Client: The target is the Ig-like C2-type domain of the human probable oxidoreductase PXDNL.

Its sequence is: PKALAVFTQLPQDTSVEVGKNINISCHAQGEPQPIITWNKEGVQITESGKFHVDDEGTLTIYDAGFPDQGRYECVARNSFGLAVTNMFLT

The starting minibinder is: MKKTNNVTLYVGLPIELDDEEILEQVLDFQRRLKENFGDVFEYDEEEIRAKIEEEREKDPEDGYVVFEFRVTYDD

Co-folded model of the target and the binder:
């Protein structure tokens, strides 16, 4: 069976607290099971010492600061299509 | 104290799908979205068909027919 990626947990707007790690959840279901990726200000986030995306779709921002403020997009994609939503880190 | 969230999301389906498959998948998507969150603006079939035609006339470069959905939910 084919099924579009549908969000089961949407990310929420969050405030920066300097020096803390931030976890932003974004989960989806579909057939095939979707892959979650994240964009910051339109640029795809890649693994680094600053960012981690786990296999469930949770984005972790380490040692948050004011430069981390902005618009983040969660993209859930499978071979059948994609779904996109946004949140703000302020 | 409860917080109400208003979220806009987008779904894209490949333009290679025929109109009836896009329609069925969008109806299924919004039913599933409503099951997950409860308060979802829903399109009727006629609105979905009109959007499909509109999007195809744009000849989208990324190859997707795109629908916008709005979701309201409490924490």
């Amino acid at each position: 069976p084919k099924a579009l990626a549908v969000f089961t947990q949407l990310p929420q707007d969050t405030s920066v607290e300097v020096g803390k790690n931030i976890n932003i959840s974004c989960h989806a279901q579909g057939e095939p099971q979707p892959i979650i990726t994240w964009n910051k200000e339109g640029v795809q986030i890649t693994e680094s010492g600053k960012f981690h995306v786990d296999d469930e779709g949770t984005l972790t921002i380490y040692d948050a600061g004011f430069p981390d403020q902005g618009r983040y997009e969660c993209v859930a994609r499978n071979s059948f299509g994609l779904a996109v939503t946004n949140m703000f880190l302020t | 104290m409860k917080k109400t969230n208003n979220v806009t999301l987008y779904v894209g389906l490949p333009i290679e799908l025929d109109d009836e498959e896009i329609l069925e998948q969008v109806l299924d998507f919004q039913r599933r979205l409503k099951e997950n969150f409860g308060d979802v603006f829903e399109y009727d079939e006629e609105e979905i068909r009109a959007k499909i035609e509109e999007e195809r006339e744009k000849d989208p470069e990324d190859g997707y027919v795109v629908f916008e959905f709005r979701v309201t939910y409490d924490d």

Consultant: Every structure and binding outcome here is predicted, and none is measured.

Client: Tell me whether L17M+Q25D affects how the binder binds the target.

Consultant: It doesn't appear to in the prediction, so the starting design remains the running best. On the binder's first helix, D25 gains a salt bridge to target K2 and keeps touching L4, but gives up glutamine's contact with F80. The gain and loss may cancel. The binder's M17, in a loop, only grazes target K2.

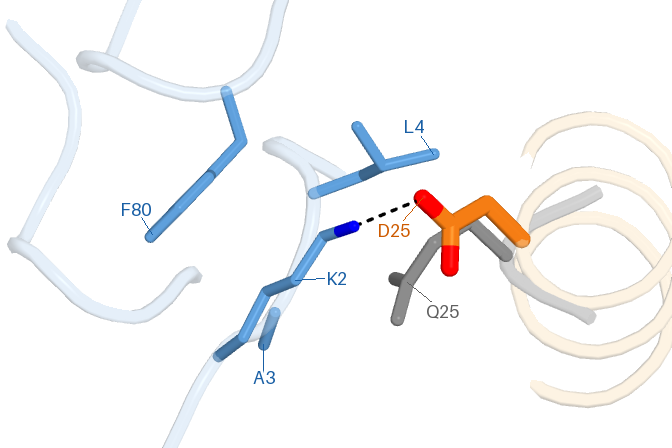
Q25D beside target K2, A3, L4 and F80, with the old side chain gray, the new one orange and target residues blue. Here and below, any dashes link polar atoms that lie close in one sampled model; the text follows the consensus of the predictions, so the two can differ.

Client: In the model, does F37Q+D75N tighten or loosen the complex?

Consultant: It loosens the modelled complex. The binder's F37, on the first helix, lies against target F7, T8, Q9 and L10. Glutamine keeps only the L10 contact and a hydrogen bond to T8's backbone, and binder N36 loses its bond to target F7. Binder position 75 bonds to target Q12 either way, so losing the broad aromatic ring is the likelier cause.

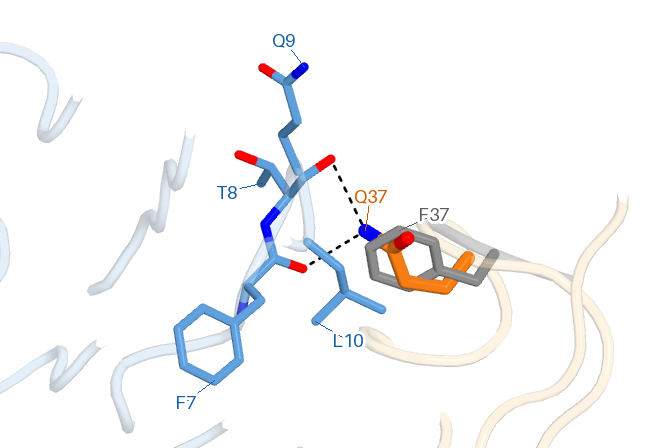
F37Q with target F7, T8, Q9 and L10.

Client: How does V11Q+L13Y+F29Y compare with the running best in affinity?

Consultant: It is predicted to fall short. On the binder's first strand, Q11 adds hydrogen bonds to the backbone of target A5 and L82, while loop residue Y13 touches target L4 as leucine did. In the helix, though, Y29 loses target L4, and binder R32 loses its hold on target L4, V6 and Q29. That disruption may outweigh the new bonds, but no single swap can be blamed.

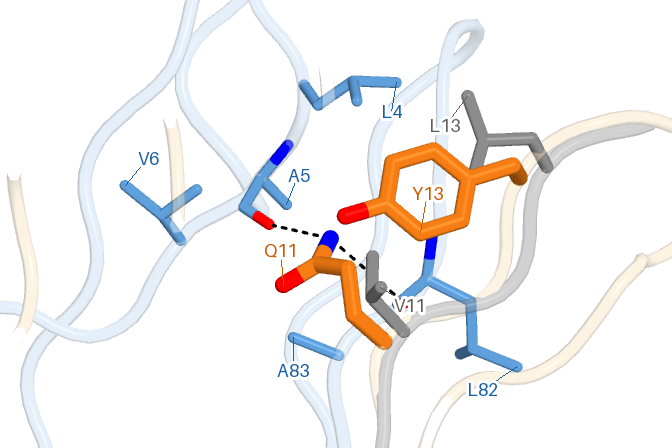
V11Q and L13Y with target L4, A5, V6, L82 and A83.

Client: Is it true that G12T would leave binding unaffected?

Consultant: No, predicted binding drops. This first-strand position keeps its backbone pairing with target L82, and threonine adds packing there. But Y64, on the binder's second strand, loses its contacts with target R77 and L82. Threonine branches close to the backbone and may crowd that corner.

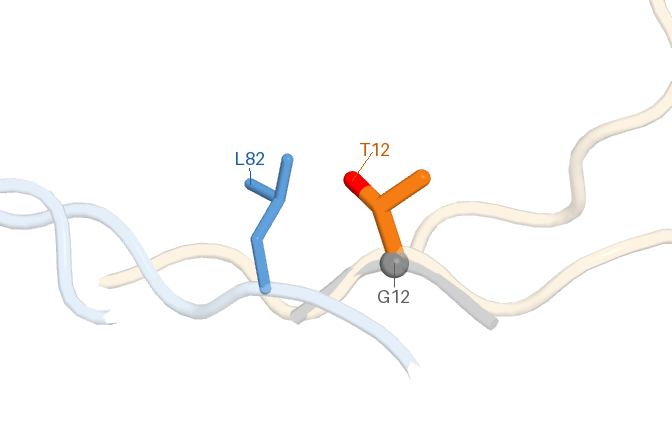
G12T beside target L82.

Client: Tell me whether G12K+F29A affects binding.

Consultant: It seems to: predicted binding improves, and this mutant becomes the running best. The binder's K12 pairs with target L82 and packs against it without displacing binder Y64, perhaps because lysine is unbranched and flexible. A29 only brushes target L4 and V6, where phenylalanine rested, and binder Q25 loses its packing on L4. Meanwhile binder V11 gains target L4 and binder L9 gains target L10. Removing the ring may let the strand settle closer, though neither swap is tested alone.

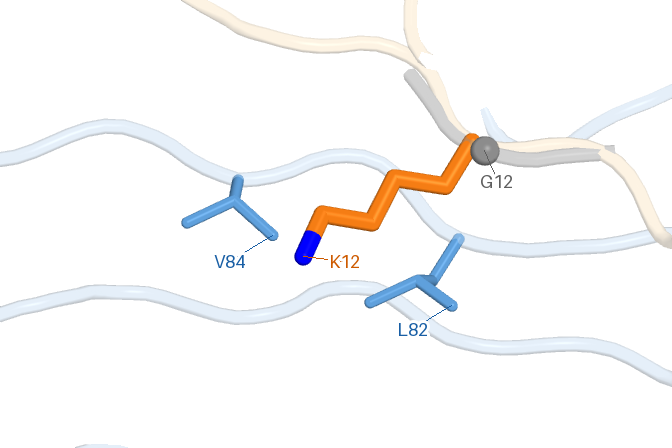
G12K with target L82 and V84.

Client: Does R32Y+N36M+D75H tighten or loosen the modelled complex?

Consultant: It loosens it greatly, and the binder shifts. In its first helix, R32 had bonded to the backbone of target L4 and Q29, and N36 to that of F7. Y32 now barely reaches the target, and M36 merely rests on target V6. At the binder's tail, H75 loses the bond to target Q12. Exposed backbone needs polar partners, so these losses probably matter, though their shares are unknown.

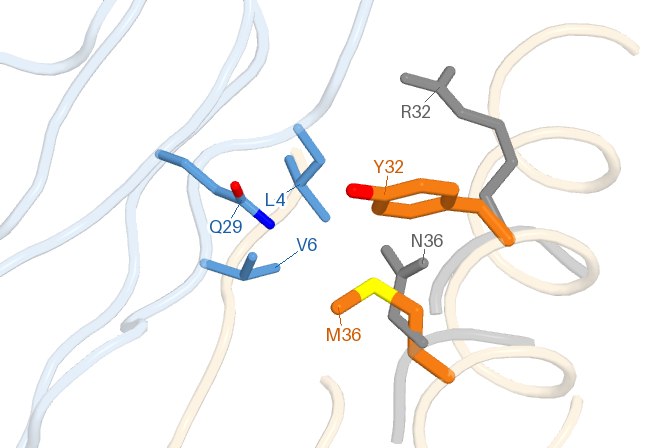
R32Y and N36M with target L4, V6 and Q29, the old binder laid onto the new pose.

Client: How does Y10V compare with the running best?

Consultant: Its predicted affinity is lower. The binder's first strand still pairs with target V84 at this position, but two hydrogen bonds vanish elsewhere: binder T8 to target T85, and binder Y64 to target R77. The effect looks indirect, and the contacts don't show why valine causes it.

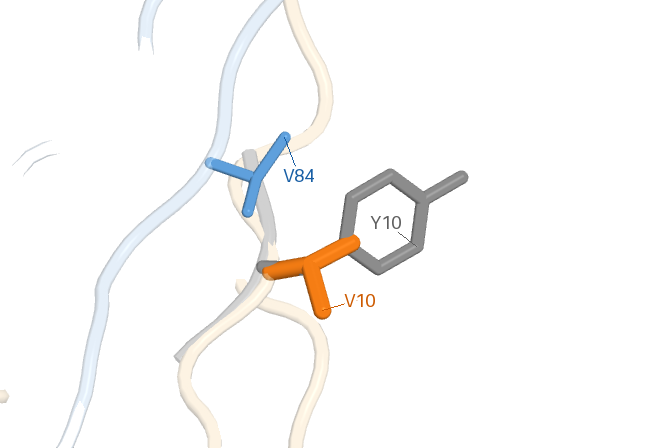
Y10V beside target V84.

Client: Is it true that T8I would leave binding unaffected?

Consultant: Yes, essentially, in the prediction. This binder strand position bonds to target T85 through its backbone, which isoleucine does equally well. Threonine's hydroxyl seems dispensable, but the running best stays as it is.

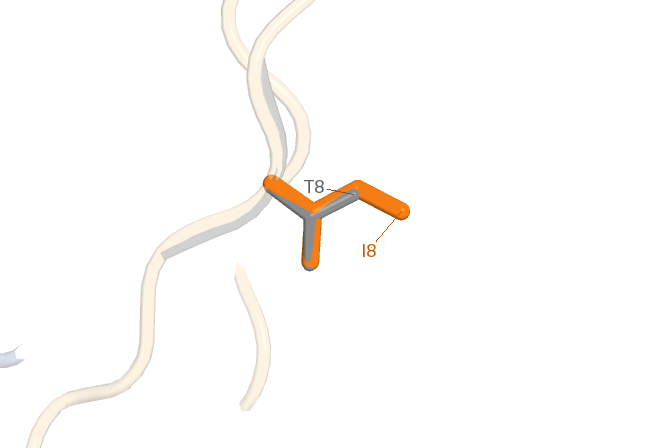
T8I, with no target residue close enough to draw.

Client: Tell me whether K12N affects binding.

Consultant: It doesn't appear to in the model, so K12 stays. The binder does slide: its N12 pairs with and packs against target F80 instead of L82, and bonds to the backbone of S79. Binder N6 takes over from binder T8 in bonding to target T85. The strand apparently has two workable alignments, and lysine's charge seems unnecessary.

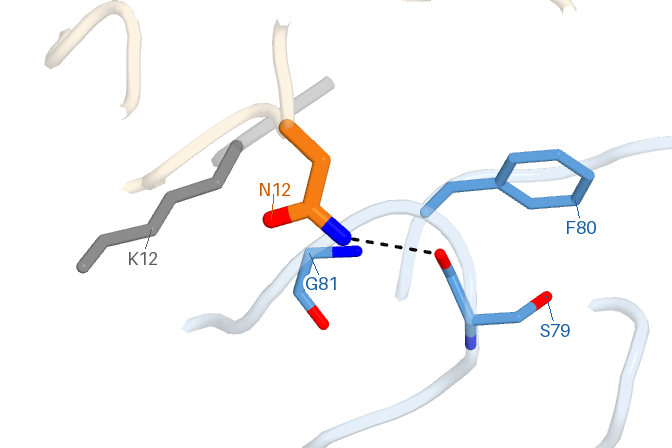
K12N with target S79, F80 and G81, the old binder laid onto the new pose.

Client: In the model, does Q25L tighten or loosen the complex?

Consultant: It tightens the modelled complex and gives a new running best. The binder's glutamine had only skimmed target K2, A3 and L4, whereas leucine packs against all three and F80. Along the same helix, E21 gains packing on target K2 and A29 on target L4. This largely greasy patch seems to reward a hydrophobic side chain, which fits the earlier aspartate mutant bringing no gain.

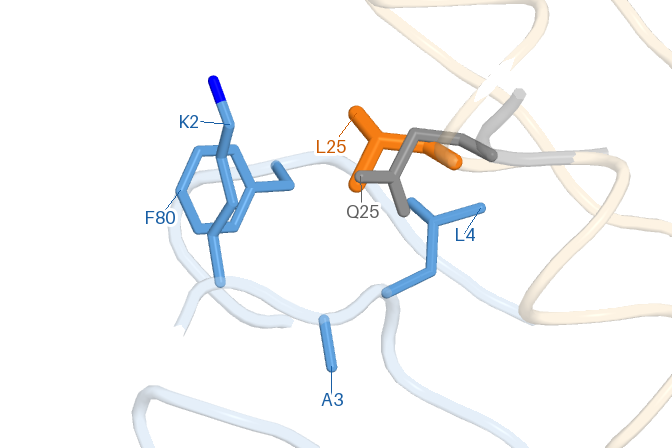
Q25L with target K2, A3, L4 and F80.

Client: How does L17M+F69I compare with the running best?

Consultant: It matches it closely in predicted affinity and isn't kept. The binder's M17 settles against target F80, which leucine hardly reached, while position 69 on the second strand has no lasting target contact either way. Binder T8 loses its bond to target T85 and binder A29 its packing on target L4, possibly offsetting the gain.

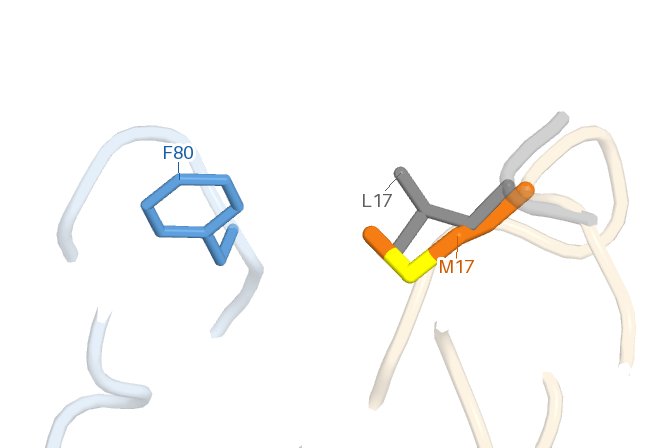
L17M beside target F80.

Client: Is it true that N5Q+Y10A+L17M would leave binding unaffected?

Consultant: No, predicted binding rises, and all three swaps enter the running best. The binder's N5 only grazed target Q12, but the longer Q5 packs against L10 and bonds to T85 and the backbone of P11 and N86. The first strand moves by two residues: binder A10 pairs with target L82, leaving target V84 to binder T8. Binder M17 again meets target F80. Glutamine's bonds plausibly secure this alignment, though the credit can't be divided.

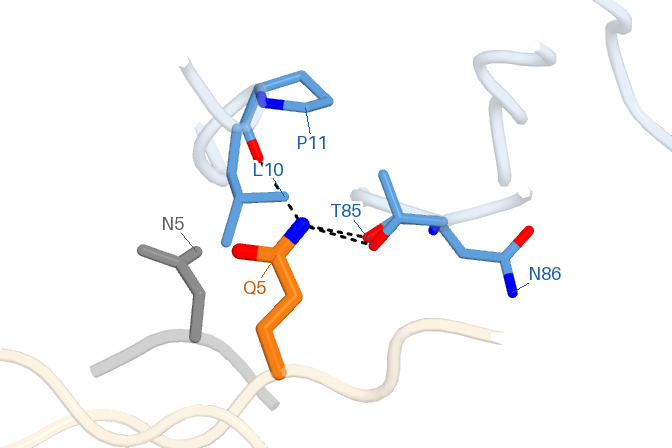
N5Q with target L10, P11, T85 and N86, the old binder laid onto the new pose.

Client: Tell me whether N6I+D75N affects binding.

Consultant: It seems to: predicted binding weakens. The binder's N6 had a backbone bond to target T85, while I6 makes no lasting contact. The strand slips back toward its earlier alignment, and binder Q5 loses target L10, P11 and T85. Binder N75 gains a bond to target Q12, which apparently doesn't compensate.

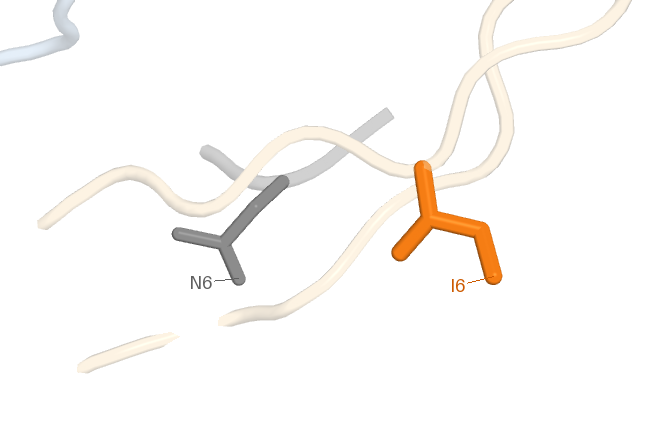
N6I, the old binder laid onto the new pose, with no target residue close enough to draw.

Client: Does D59H tighten or loosen the modelled complex?

Consultant: Neither, so it isn't kept. This binder loop position has no stable contact with the target as either residue. Binder L9 picks up target A83, without evident benefit.

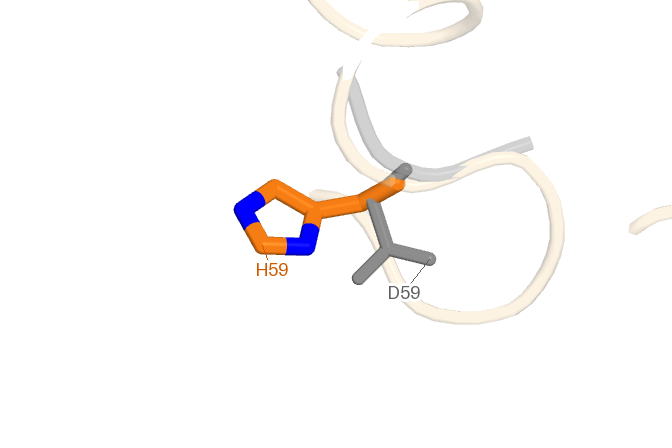
D59H, with no target residue near enough to show.

Client: How does D39E+E53R+E68N compare with the running best?

Consultant: Its predicted affinity is much the same, and the running best stands. These positions, in a binder loop, the second helix and the second strand, don't engage the target before or after. That probably explains why even a charge reversal is tolerated.

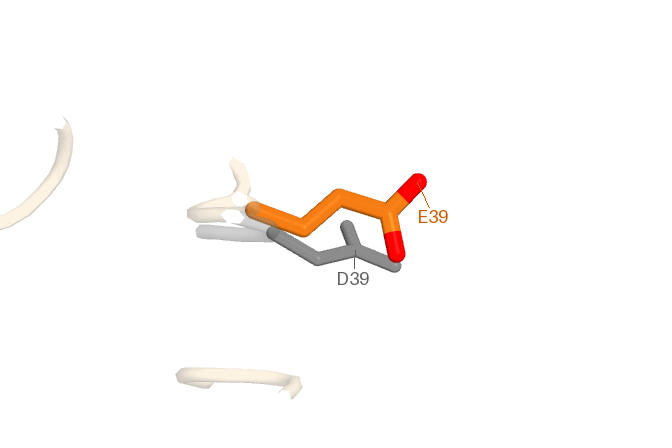
D39E, with no target residue close enough to draw.

Client: Is it true that R49L+R70P would leave binding unaffected?

Consultant: Yes, essentially, in the model, and neither is kept. The swaps sit in the binder's second helix and second strand, and neither position holds the target. Proline often disrupts strands, so this tolerance is no assurance about folding.

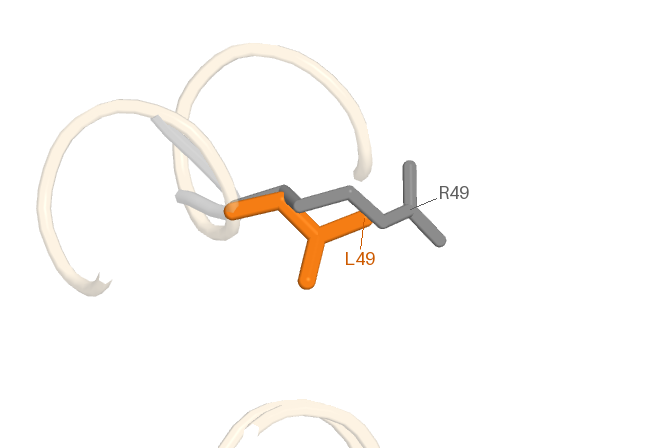
R49L, with no target residue near enough to show.

Client: Tell me whether E57R+V66K+F69I affects binding.

Consultant: It doesn't appear to in the prediction, so the running best is unchanged. Again the binder's second helix and second strand change at positions that make no lasting target contact. Binder Y73 gains packing on target L10, to little apparent effect.

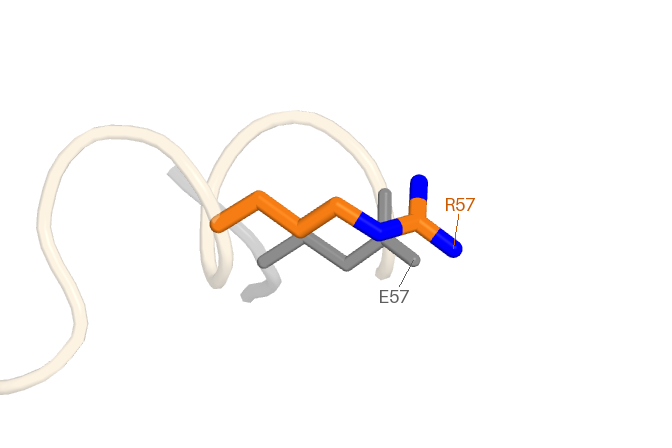
E57R, with no target residue close enough to draw.

Client: In the model, does V7L+A10P tighten or loosen the complex?

Consultant: It loosens the modelled complex. The binder's V7 rested on target F7, but L7 only brushes target L10. The first strand slides back, with P10 pairing with target V84 instead of L82, and binder Q5 loses target L10, P11 and T85. Proline has no backbone NH to donate, which may disfavor the newer alignment, though the larger leucine could contribute.

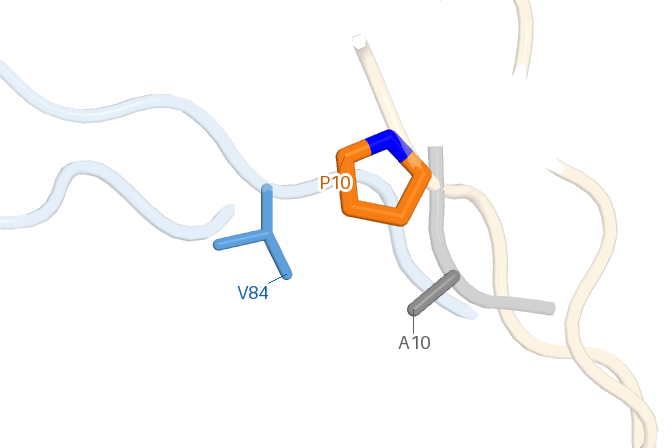
A10P beside target V84, the old binder laid onto the new pose.

Client: Which design is best overall?

Consultant: The one carrying N5Q+Y10A+G12K+L17M+Q25L+F29A. It is predicted to bind far better than the start, with a confidently modelled interface.

Its sequence is: MKKTQNVTLAVKLPIEMDDEEILELVLDAQRRLKENFGDVFEYDEEEIRAKIEEEREKDPEDGYVVFEFRVTYDD

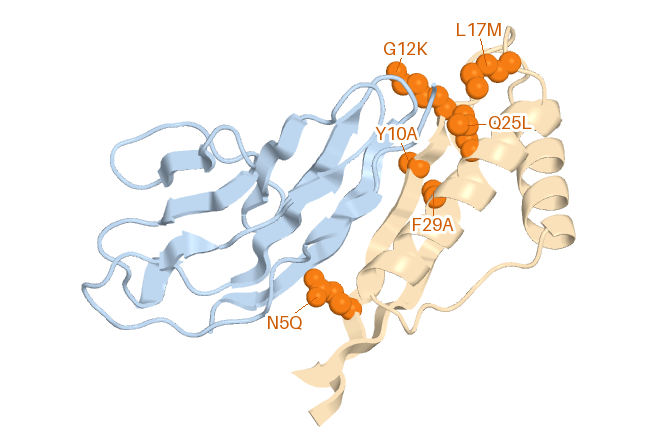
The whole final complex, with the target pale blue, the binder pale orange and side chains that differ from the start as orange spheres.

Client: What does this target want from a binder?

Consultant: The predictions favor a strand paired along the target's edge, with a helix covering the neighboring surface. Binder positions 8, 10 and 12 pair through their backbones with target V84, L82 and F80. Position 8 tolerates threonine or isoleucine in the earlier alignment, the best design has a small alanine at 10, and 12 accepts unbranched lysine or polar asparagine. Binder Q5 and N6 secure one end near target T85, with Q5 supplying a long side chain for hydrogen bonding. Nearby, binder V7 rests on target F7 and binder K3 forms a salt bridge with target D13.

In the helix, the predictions favor hydrophobic leucine at 25 against target K2 and L4, and go along with a small alanine at 29. Binder E21 offers a negative charge to target K2, and L33 covers target V6. Binder R32 and N36 donate hydrogen bonds to the target's backbone, while aromatic F37 spans target F7 through L10.

The predictions argue against threonine at 12, valine at 10, and, less certainly because they come in combinations, proline at 10, isoleucine at 6 and replacing R32, N36 or F37. Swaps away from the interface bring no predicted gain, and a new contact seems to help only when the surrounding ones largely hold or are replaced.